# Nanobody substitutions against an HTH hxlR-type protein

The target is an HTH hxlR-type domain-containing protein from Candidatus Aenigmatarchaeota archaeon.

Target sequence: MRSESSKLISKMARIFGNETSLKIILSLENGKKYSFNDLKKICNACSPSVNYSLIVLLKNGVVKRIEVSGKTKRVYYELTDYGKECLKIIKKFFSIHKIR

Starting nanobody, numbered sequentially: DVQLVESGGGLVQAGGSLGLSCAASGTTSDTAVMGWYRQAPGKQREMVATSGSNGRTDYADSAKGRFTISRDNAKNTVYLQMNSLKPEDTAVYYCNYLYIDDDGNYYDYWGQGTQVTVSS

Computed backbone of the complex, before any changes:
Amino acid sequence: MRSESSKLISKMARIFGNETSLKIILSLENGKKYSFNDLKKICNACSPSVNYSLIVLLKNGVVKRIEVSGKTKRVYYELTDYGKECLKIIKKFFSIHKIR
Amino acid sequence: DVQLVESGGGLVQAGGSLGLSCAASGTTSDTAVMGWYRQAPGKQREMVATSGSNGRTDYADSAKGRFTISRDNAKNTVYLQMNSLKPEDTAVYYCNYLYIDDDGNYYDYWGQGTQVTVSS
């Protein structure tokens, strides 16, 4: 029981304890899909920060990678169902602090 | 392609220390997240520690306070210092090298693994 709570706290810290990760989650609201380069621009973040945060979010099941095949491969990221729940938590936090 | 060479595994008594090293070579990336994972017999591979090129580190709960990850970006090398080792730490330890390029391509490389055995 306590071991499971500790692991969940660690997962929360990994998902919510990184500014770039929070910006990525927020940017993907309302079913939006963005490429790696889009996320760099939207988050105003360098490649190492976006790379790290995307990897964390992918490994924790918050975002998923969508690959569109063709002559030029295109990759987009979007929230999973779990990621949409994470977004609701962020939005609730904003609501408590009267931010829109 | 990226090649990973692990070293430093072995047999150690409980309470002892061991240092692991993993050097990456080939077409490396300065954005890579490097890390250590382990797999004990009959168990799933689990994260032990990771190091982002952005300076962030992460540890499994079982490693916090005992293990330290570090990296030398110039050598494309990641290290894991393991102190206060327990029999429960016995596993094959794998080096992982992971990055996403600007086009969104996902590159995930694994070393061959190095055995760490902690005796009572």
């Amino acid at each position: 029981m306590r071991s499971e709570s500790s692991k969940l706290i660690s997962k929360m810290a990994r998902i919510f304890g990184n500014e770039t990760s929070l910006k990525i989650i927020l940017s993907l609201e309302n079913g939006k899909k963005y490429s790696f380069n889009d996320l760099k621009k939207i988050c105003n973040a360098c490649s190492p920060s976006v790379n790290y945060s995307l990897i964390v979010l992918l490994k924790n099941g918050v975002v998923k990678r969508i690959e569109v095949s063709g002559k030029t491969k295109r990759v987009y990221y979007e929230l999973t169902d779990y990621g949409k729940e994470c977004l609701k938590i962020i939005k609730k936090f904003f609501s408590i602090h009267k931010i829109r | 392609d990226v090649q990973l060479v692990e070293s430093g595994g072995g047999l150690v008594q409980a309470g002892g220390s061991l240092g692991l090293s993993c050097a990456a070579s080939g077409t490396t990336s300065d954005t890579a997240v490097m890390g250590w994972y382990r797999q004990a017999p009959g168990k799933q591979r689990e994260m032990v520690a990771t190091s982002g090129s952005n300076g962030r580190t992460d540890y499994a709960d079982s490693a916090k306070g005992r293990f330290t990850i570090s990296r030398d970006n110039a050598k494309n090398t990641v290290y894991l210092q393991m102190n206060s080792l327990k029999p429960e730490d016995t596993a094959v330890y794998y080096c992982n090298y992971l990055y996403i390029d600007d086009d969104g391509n996902y590159y995930d490389y694994w070393g061959q693994g190095t055995q760490v055995t902690v005796s009572s």

All structures and binding effects here come from prediction, not laboratory measurement.

## N to K at position 54, D to Y at position 102

In the binder, N54 (CDR2) rests against target P48 and Y52, while D102 (CDR3) has a backbone hydrogen bond to target N37 and a salt bridge with K40. Bottom line on this pair: much poorer predicted binding. The candidate has no reliable placement. Losing the salt bridge may contribute, but the substitutions cannot be separated.

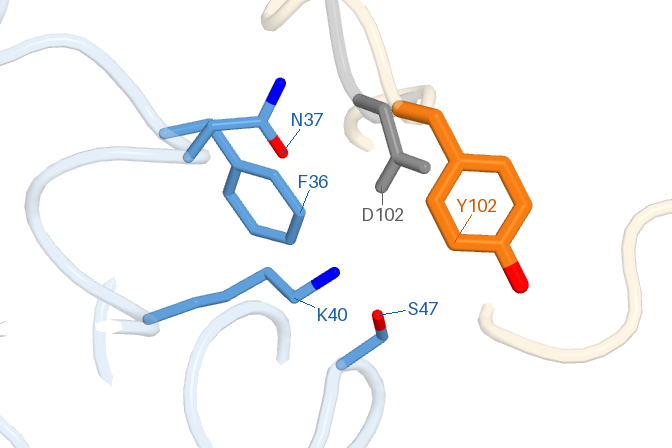
D to Y at position 102 near target F36, N37, K40 and S47, with the old side chain gray, the new orange and the target blue. These views use one predicted model apiece and draw its polar contacts as dashes; the text counts only contacts that most of the models share.

## N to D at position 105

Binder N105 (CDR3) grazes target R65 and K73. With aspartate there, binding is expected to decrease relative to the current lead, still the starting design. D105 forms salt bridges with both residues, so the contacts do not explain the decline.

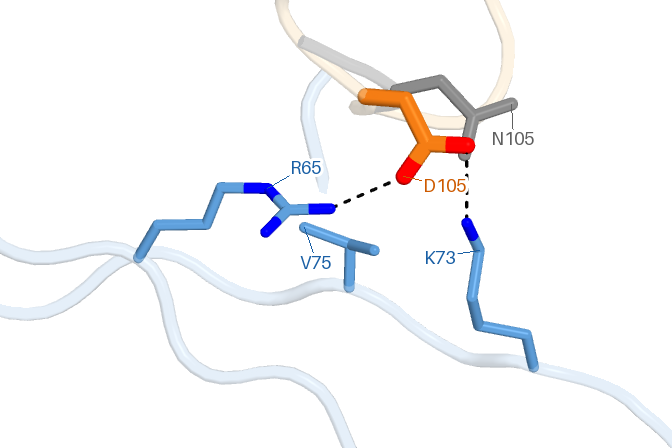
N to D at position 105, beside target R65, K73 and V75.

## T to S at position 57, D to E at position 58

In CDR2, T57 brushes target Y52 and D58 makes a salt bridge with target R14. Given these substitutions, the candidate is expected to fall far short of the current lead. Its position is uncertain. Glutamate keeps the charge, so side-chain length or the missing threonine methyl may matter.

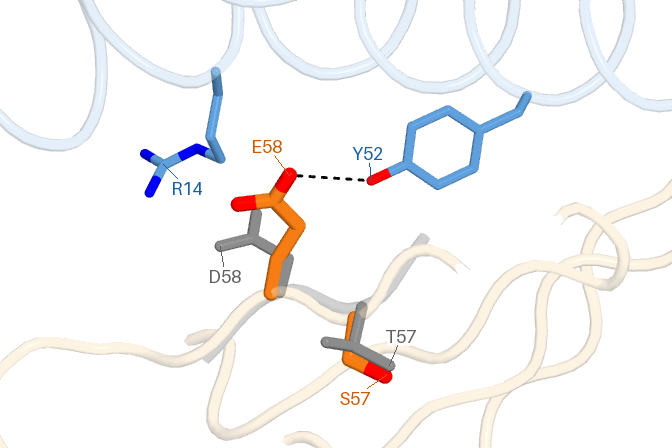
T to S at position 57 and D to E at position 58, with target R14 and Y52.

## T to Y at position 31, R to Y at 56, T to I at 57, N to D at 105

Binder T31 (CDR1) lies against target S47, P48 and N51, and R56 (CDR2) against N18 and Y52. T57 and N105 make only glancing contacts. Under these substitutions, predicted affinity goes down. Y31 keeps the same partners, Y56 loses N18, I57 has no stable contact, and D105 bridges to R65 and K73. No single cause stands out.

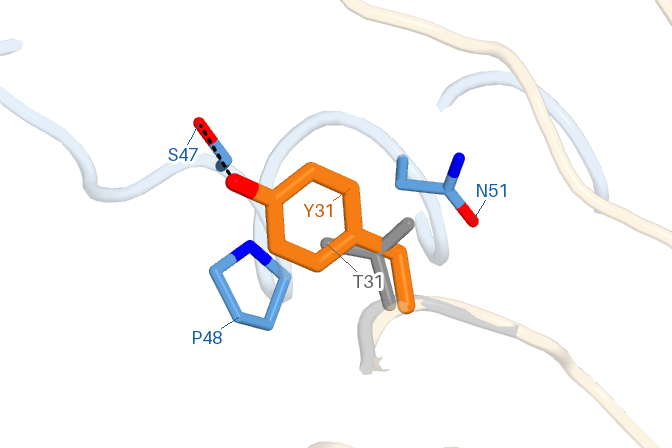
T to Y at position 31, facing target S47, P48 and N51.

## N to E at position 54, D to Y at 58, L to M at 98, D to E at 102

Binder N54 meets target P48 and Y52, L98 (CDR3) meets I55, and D58 and D102 pair with R14 and K40 respectively. This set on the target: probable severe impairment. No dependable complex emerges. Removing the charge opposite R14 is one possible cause.

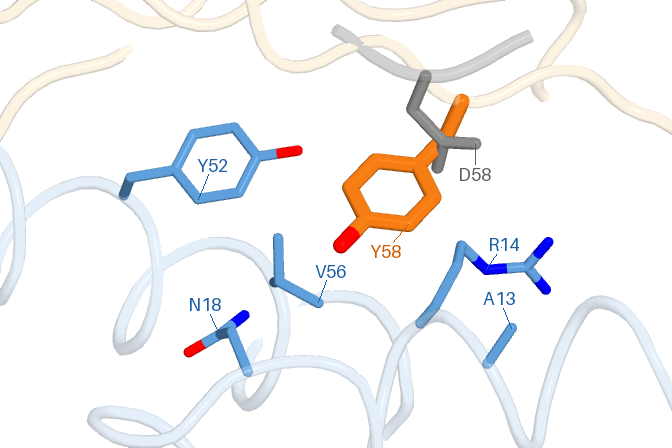
D to Y at position 58, among target A13, R14, N18, Y52 and V56.

## N to Q at position 54

Glutamine lengthens the binder side chain that touches target P48 and Y52. So, candidate versus current lead: the candidate is predicted to bind more weakly. Q54 only skims P48, and R56 loses target N18, although L98 gains K59. The longer amide may unsettle CDR2.

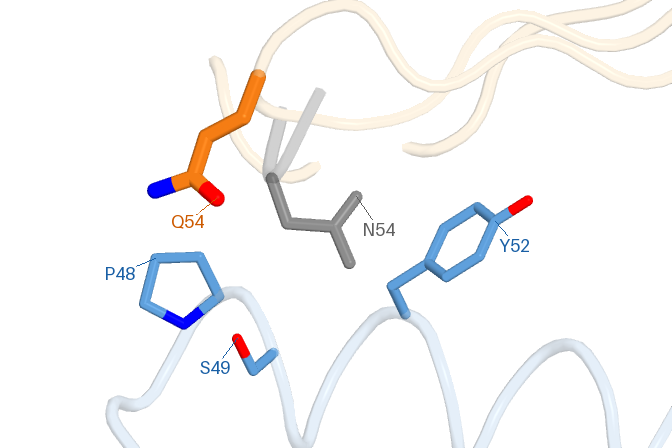
N to Q at position 54, near target P48, S49 and Y52.

## D to G at position 103

Binder D103 (CDR3) has just a faint contact with target V75. Bottom line on glycine here: predicted binding is essentially unaffected. The faint contact remains, suggesting that this side chain contributes little. The substitution is not kept.

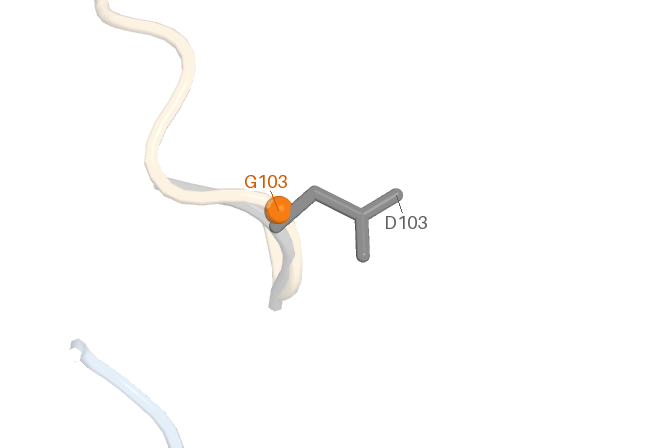
D to G at position 103, with no target residue near enough to draw.

## V to F at position 33, R to Y at 56, Y to W at 59, Y to F at 106

Binder V33 (CDR1) sits on target Y52 and I55, R56 on N18 and Y52, and Y106 (CDR3) on R65. The Y59 backbone (CDR2) hydrogen-bonds to target R14. With all four replaced, binding is expected to decrease sharply. The candidate cannot be placed with confidence. Larger rings at 33 or 59 might crowd the interface.

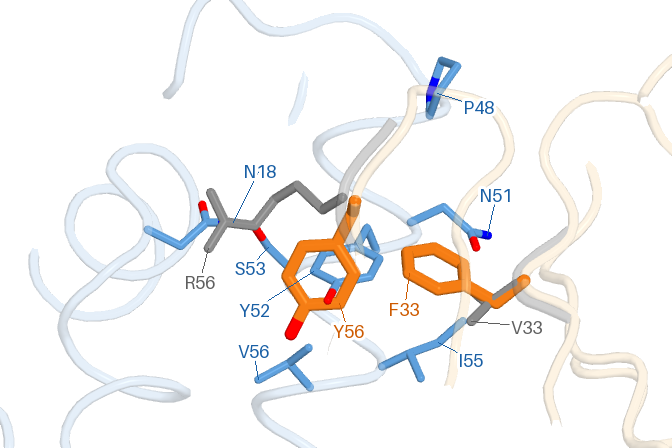
V to F at position 33 and R to Y at position 56, overlaid on the current lead's pose near target P48, Y52 and I55.

## N to F at position 105

An aromatic ring replaces the binder amide at the fringe of target R65 and K73. Given phenylalanine, the candidate is expected to fall short of the current lead. Its pose is unresolved, and a large nonpolar group may suit this charged patch poorly.

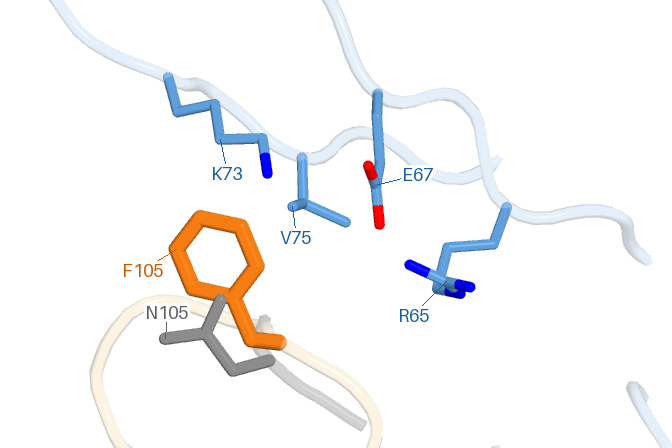
N to F at position 105, with target R65, E67, K73 and V75.

## L to A at position 98

Binder L98 leans on target I55. Under the substitution to alanine, predicted affinity goes up, and this becomes the current lead. A98 still reaches I55. In the framework, E46 gains a salt bridge with target K7 and M47 meets R14, though K43 approaches the like-charged K7. Binder T31, N54 and D58 lose packing against P48, Y52 and R14 respectively. Less bulk probably lets the nanobody settle differently.

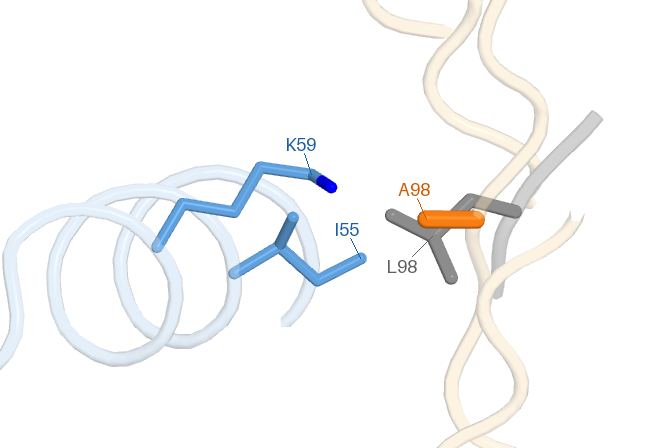
L to A at position 98, beside target I55 and K59.

## T to Y at position 31, D to N at 58, N to D at 105, Y to Q at 106

In the current lead, T31 grazes target N51, D58 hydrogen-bonds to Y52, N105 hydrogen-bonds to R65, and Y106 lies on I55 and L58. These substitutions on the target: probable major impairment. The docking is unreliable. Losing the charge at 58 or the ring at 106 could contribute.

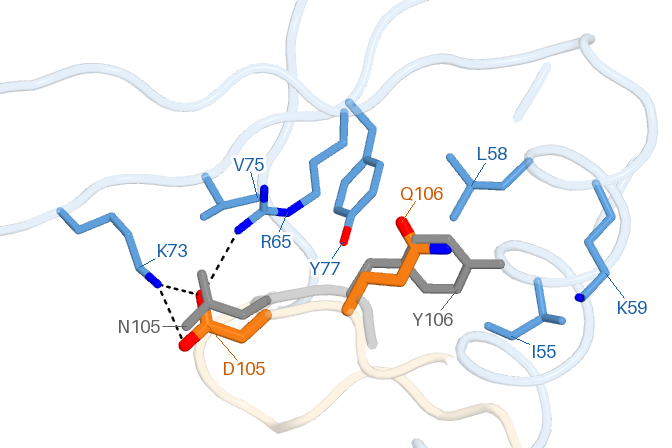
N to D at position 105 and Y to Q at position 106, near target I55, L58, R65 and K73.

## Y to F at position 106

This removes the hydroxyl from the binder ring covering target I55 and L58. So, candidate versus current lead: they are predicted to bind about the same. F106 keeps both contacts, suggesting the hydroxyl is dispensable. The lead retains tyrosine.

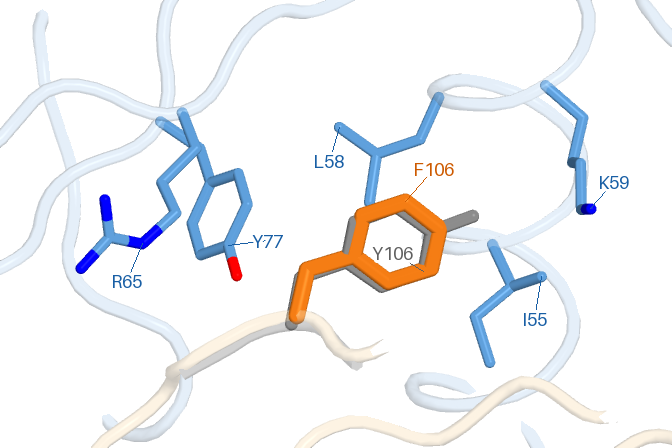
Y to F at position 106, with target I55, L58, K59, R65 and Y77.

## Y to Q at position 106

A flexible amide replaces the same ring on target I55 and L58. Bottom line on glutamine: poorer predicted binding. Q106 loses I55 and only brushes L58 and R65. Binder D58 gains target R14 and the G104 backbone bonds to R65, but these apparently cannot replace the hydrophobic packing.

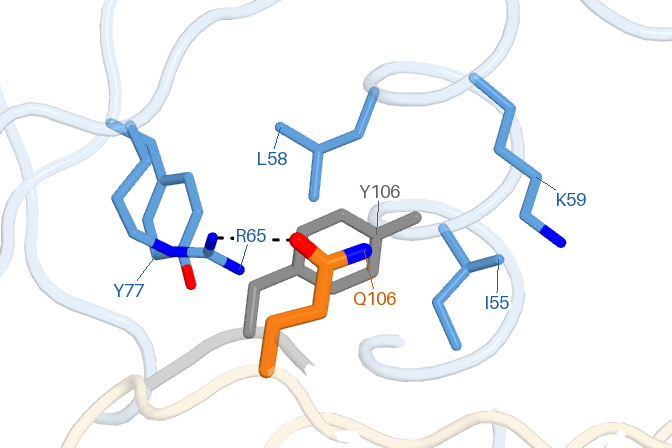
Y to Q at position 106, with target I55, L58, K59, R65 and Y77.

## R to H at position 56, I to L at position 100

Binder R56 hydrogen-bonds to target N18 and touches Y52. I100 (CDR3) nestles against target F36, L54 and I55, with a backbone bond to N51. With both replaced, binding is expected to decrease. L100 preserves those contacts, while H56 gives up N18 and bonds to Y52. Binder T50 loses its bond to Y52, and D58 regains the R14 salt bridge. Either CDR2 rearrangement or leucine's different branching could be responsible.

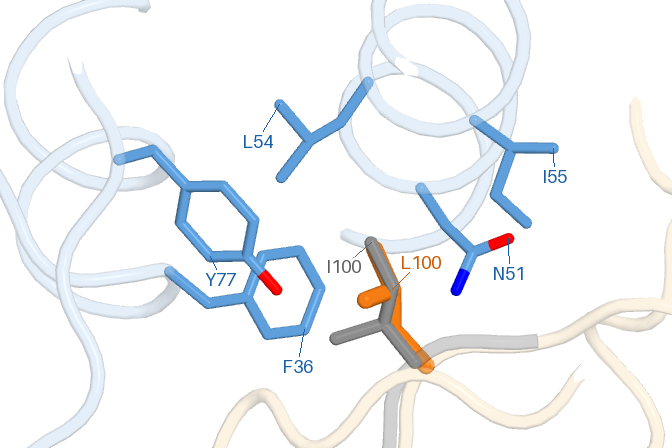
I to L at position 100, among target F36, N51, L54, I55 and Y77.

## T to D at position 31, N to D at position 105

Binder T31 scarcely reaches target N51, and N105 hydrogen-bonds to R65. Given two aspartates, the candidate is expected to surpass the current lead, and both are carried forward with A98. D31 hydrogen-bonds to target S47 and contacts P48 and N51, D105 bridges to R65 and K73, and binder K43 no longer crowds K7. Since D105 alone was unfavorable in the starting design, the gain may depend on D31 or the A98 background.

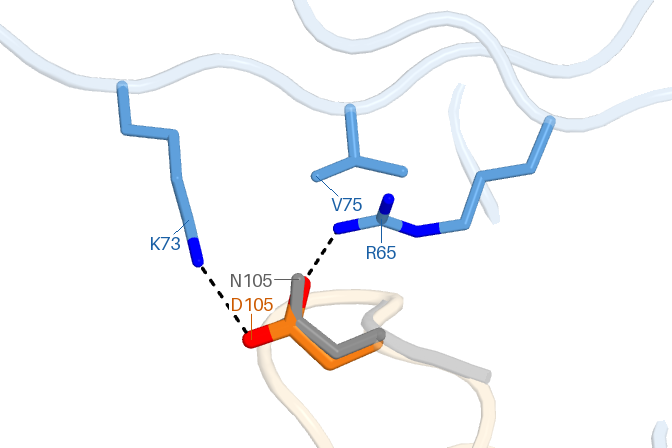
N to D at position 105, beside target R65, K73 and V75.

## V to L at position 33, N to E at 54, R to Y at 56, Y to F at 106

Binder V33 contacts target Y52 and I55, N54 contacts P48, and Y106 contacts I55 and L58. R56 touches target Y52 and hydrogen-bonds to N18 and S53. Under these substitutions, predicted affinity goes up, and all four enter the current lead.

L33 keeps its partners, and E54 merely skims target S49. Y56 lies against P48 and Y52 and hydrogen-bonds to S47, while D31 loses its S47 bond and P48 contact. F106 adds packing and a backbone bond with target Y77, and D58 pairs with R14. Broader aromatic packing may help, but no substitution can be credited alone.

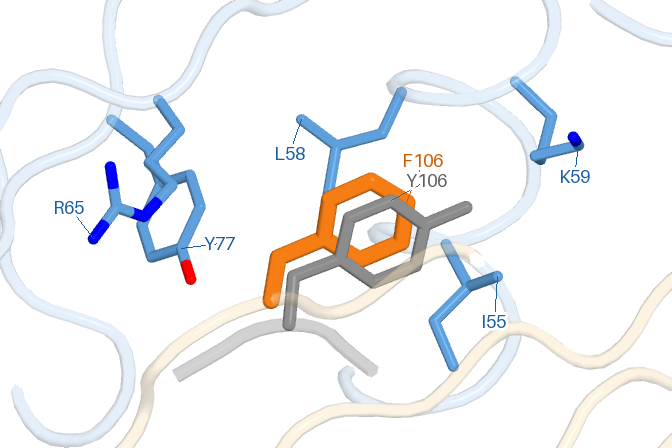
Y to F at position 106, with target I55, L58, K59, R65 and Y77.

## S to H at position 53, D to Y at position 58

Binder S53 (CDR2) lightly touches target S49 and Y52, while D58 holds the R14 salt bridge. This pair on the target: probable severe impairment. H53 finds no lasting partner, and Y58 trades R14 for Y52. Farther away, D105 loses target V75 and F106 loses Y77, suggesting that the whole binder shifts.

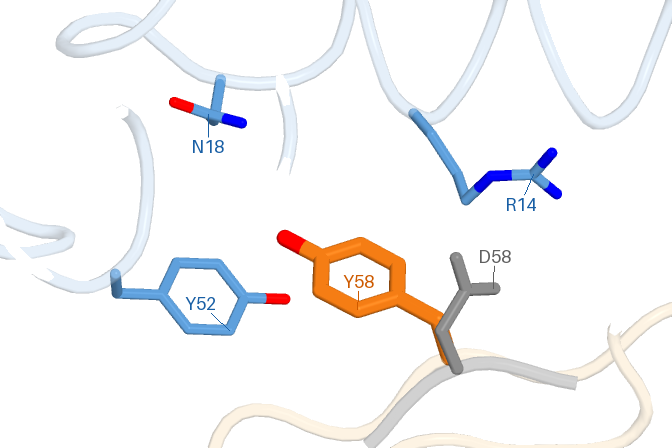
D to Y at position 58, near target R14, N18 and Y52.

## The best design

The best design carries D31, L33, E54, Y56, A98, D105 and F106. It is predicted to bind far better than the start, with a confidently modelled interface.

Final sequence: DVQLVESGGGLVQAGGSLGLSCAASGTTSDDALMGWYRQAPGKQREMVATSGSEGYTDYADSAKGRFTISRDNAKNTVYLQMNSLKPEDTAVYYCNYAYIDDDGDFYDYWGQGTQVTVSS

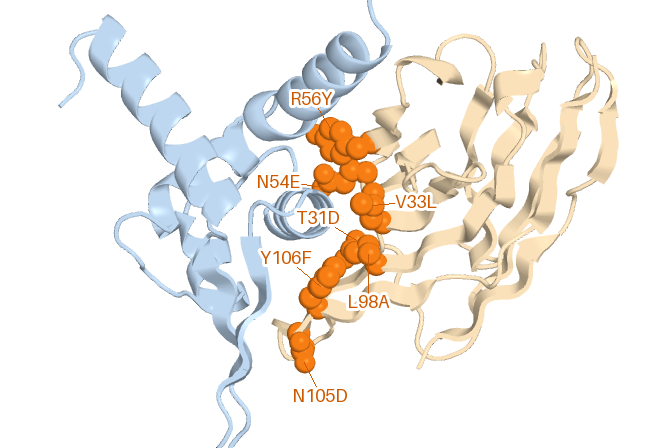
The final complex, with the target pale blue, the binder pale orange and substituted side chains as orange spheres.

## What this target wants

The predictions favor hydrophobic coverage of the target helix bearing Y52, L54, I55 and L58. Binder L33 and I100 supply aliphatic side chains, Y56 covers target P48 and Y52, and either tyrosine or phenylalanine serves at 106. Beside target I55, position 98 does better with small alanine than with leucine.

Around this core, the predictions favor acidic binder residues facing basic target residues: E46 with K7, D58 with R14, D105 with R65 and K73, and D108 with K59. Binder D61 and N96 add hydrogen bonds to target S6 and K59, and the G104 and F106 backbones bond to Y77.

The results argue against glutamine at 54 or 106 and phenylalanine at 105. Replacing D58 also looks risky: every candidate that does so fares far worse, though always alongside other substitutions. Avoid relying on a new salt bridge alone, since D105 makes the same pairings in both favored and disfavored designs.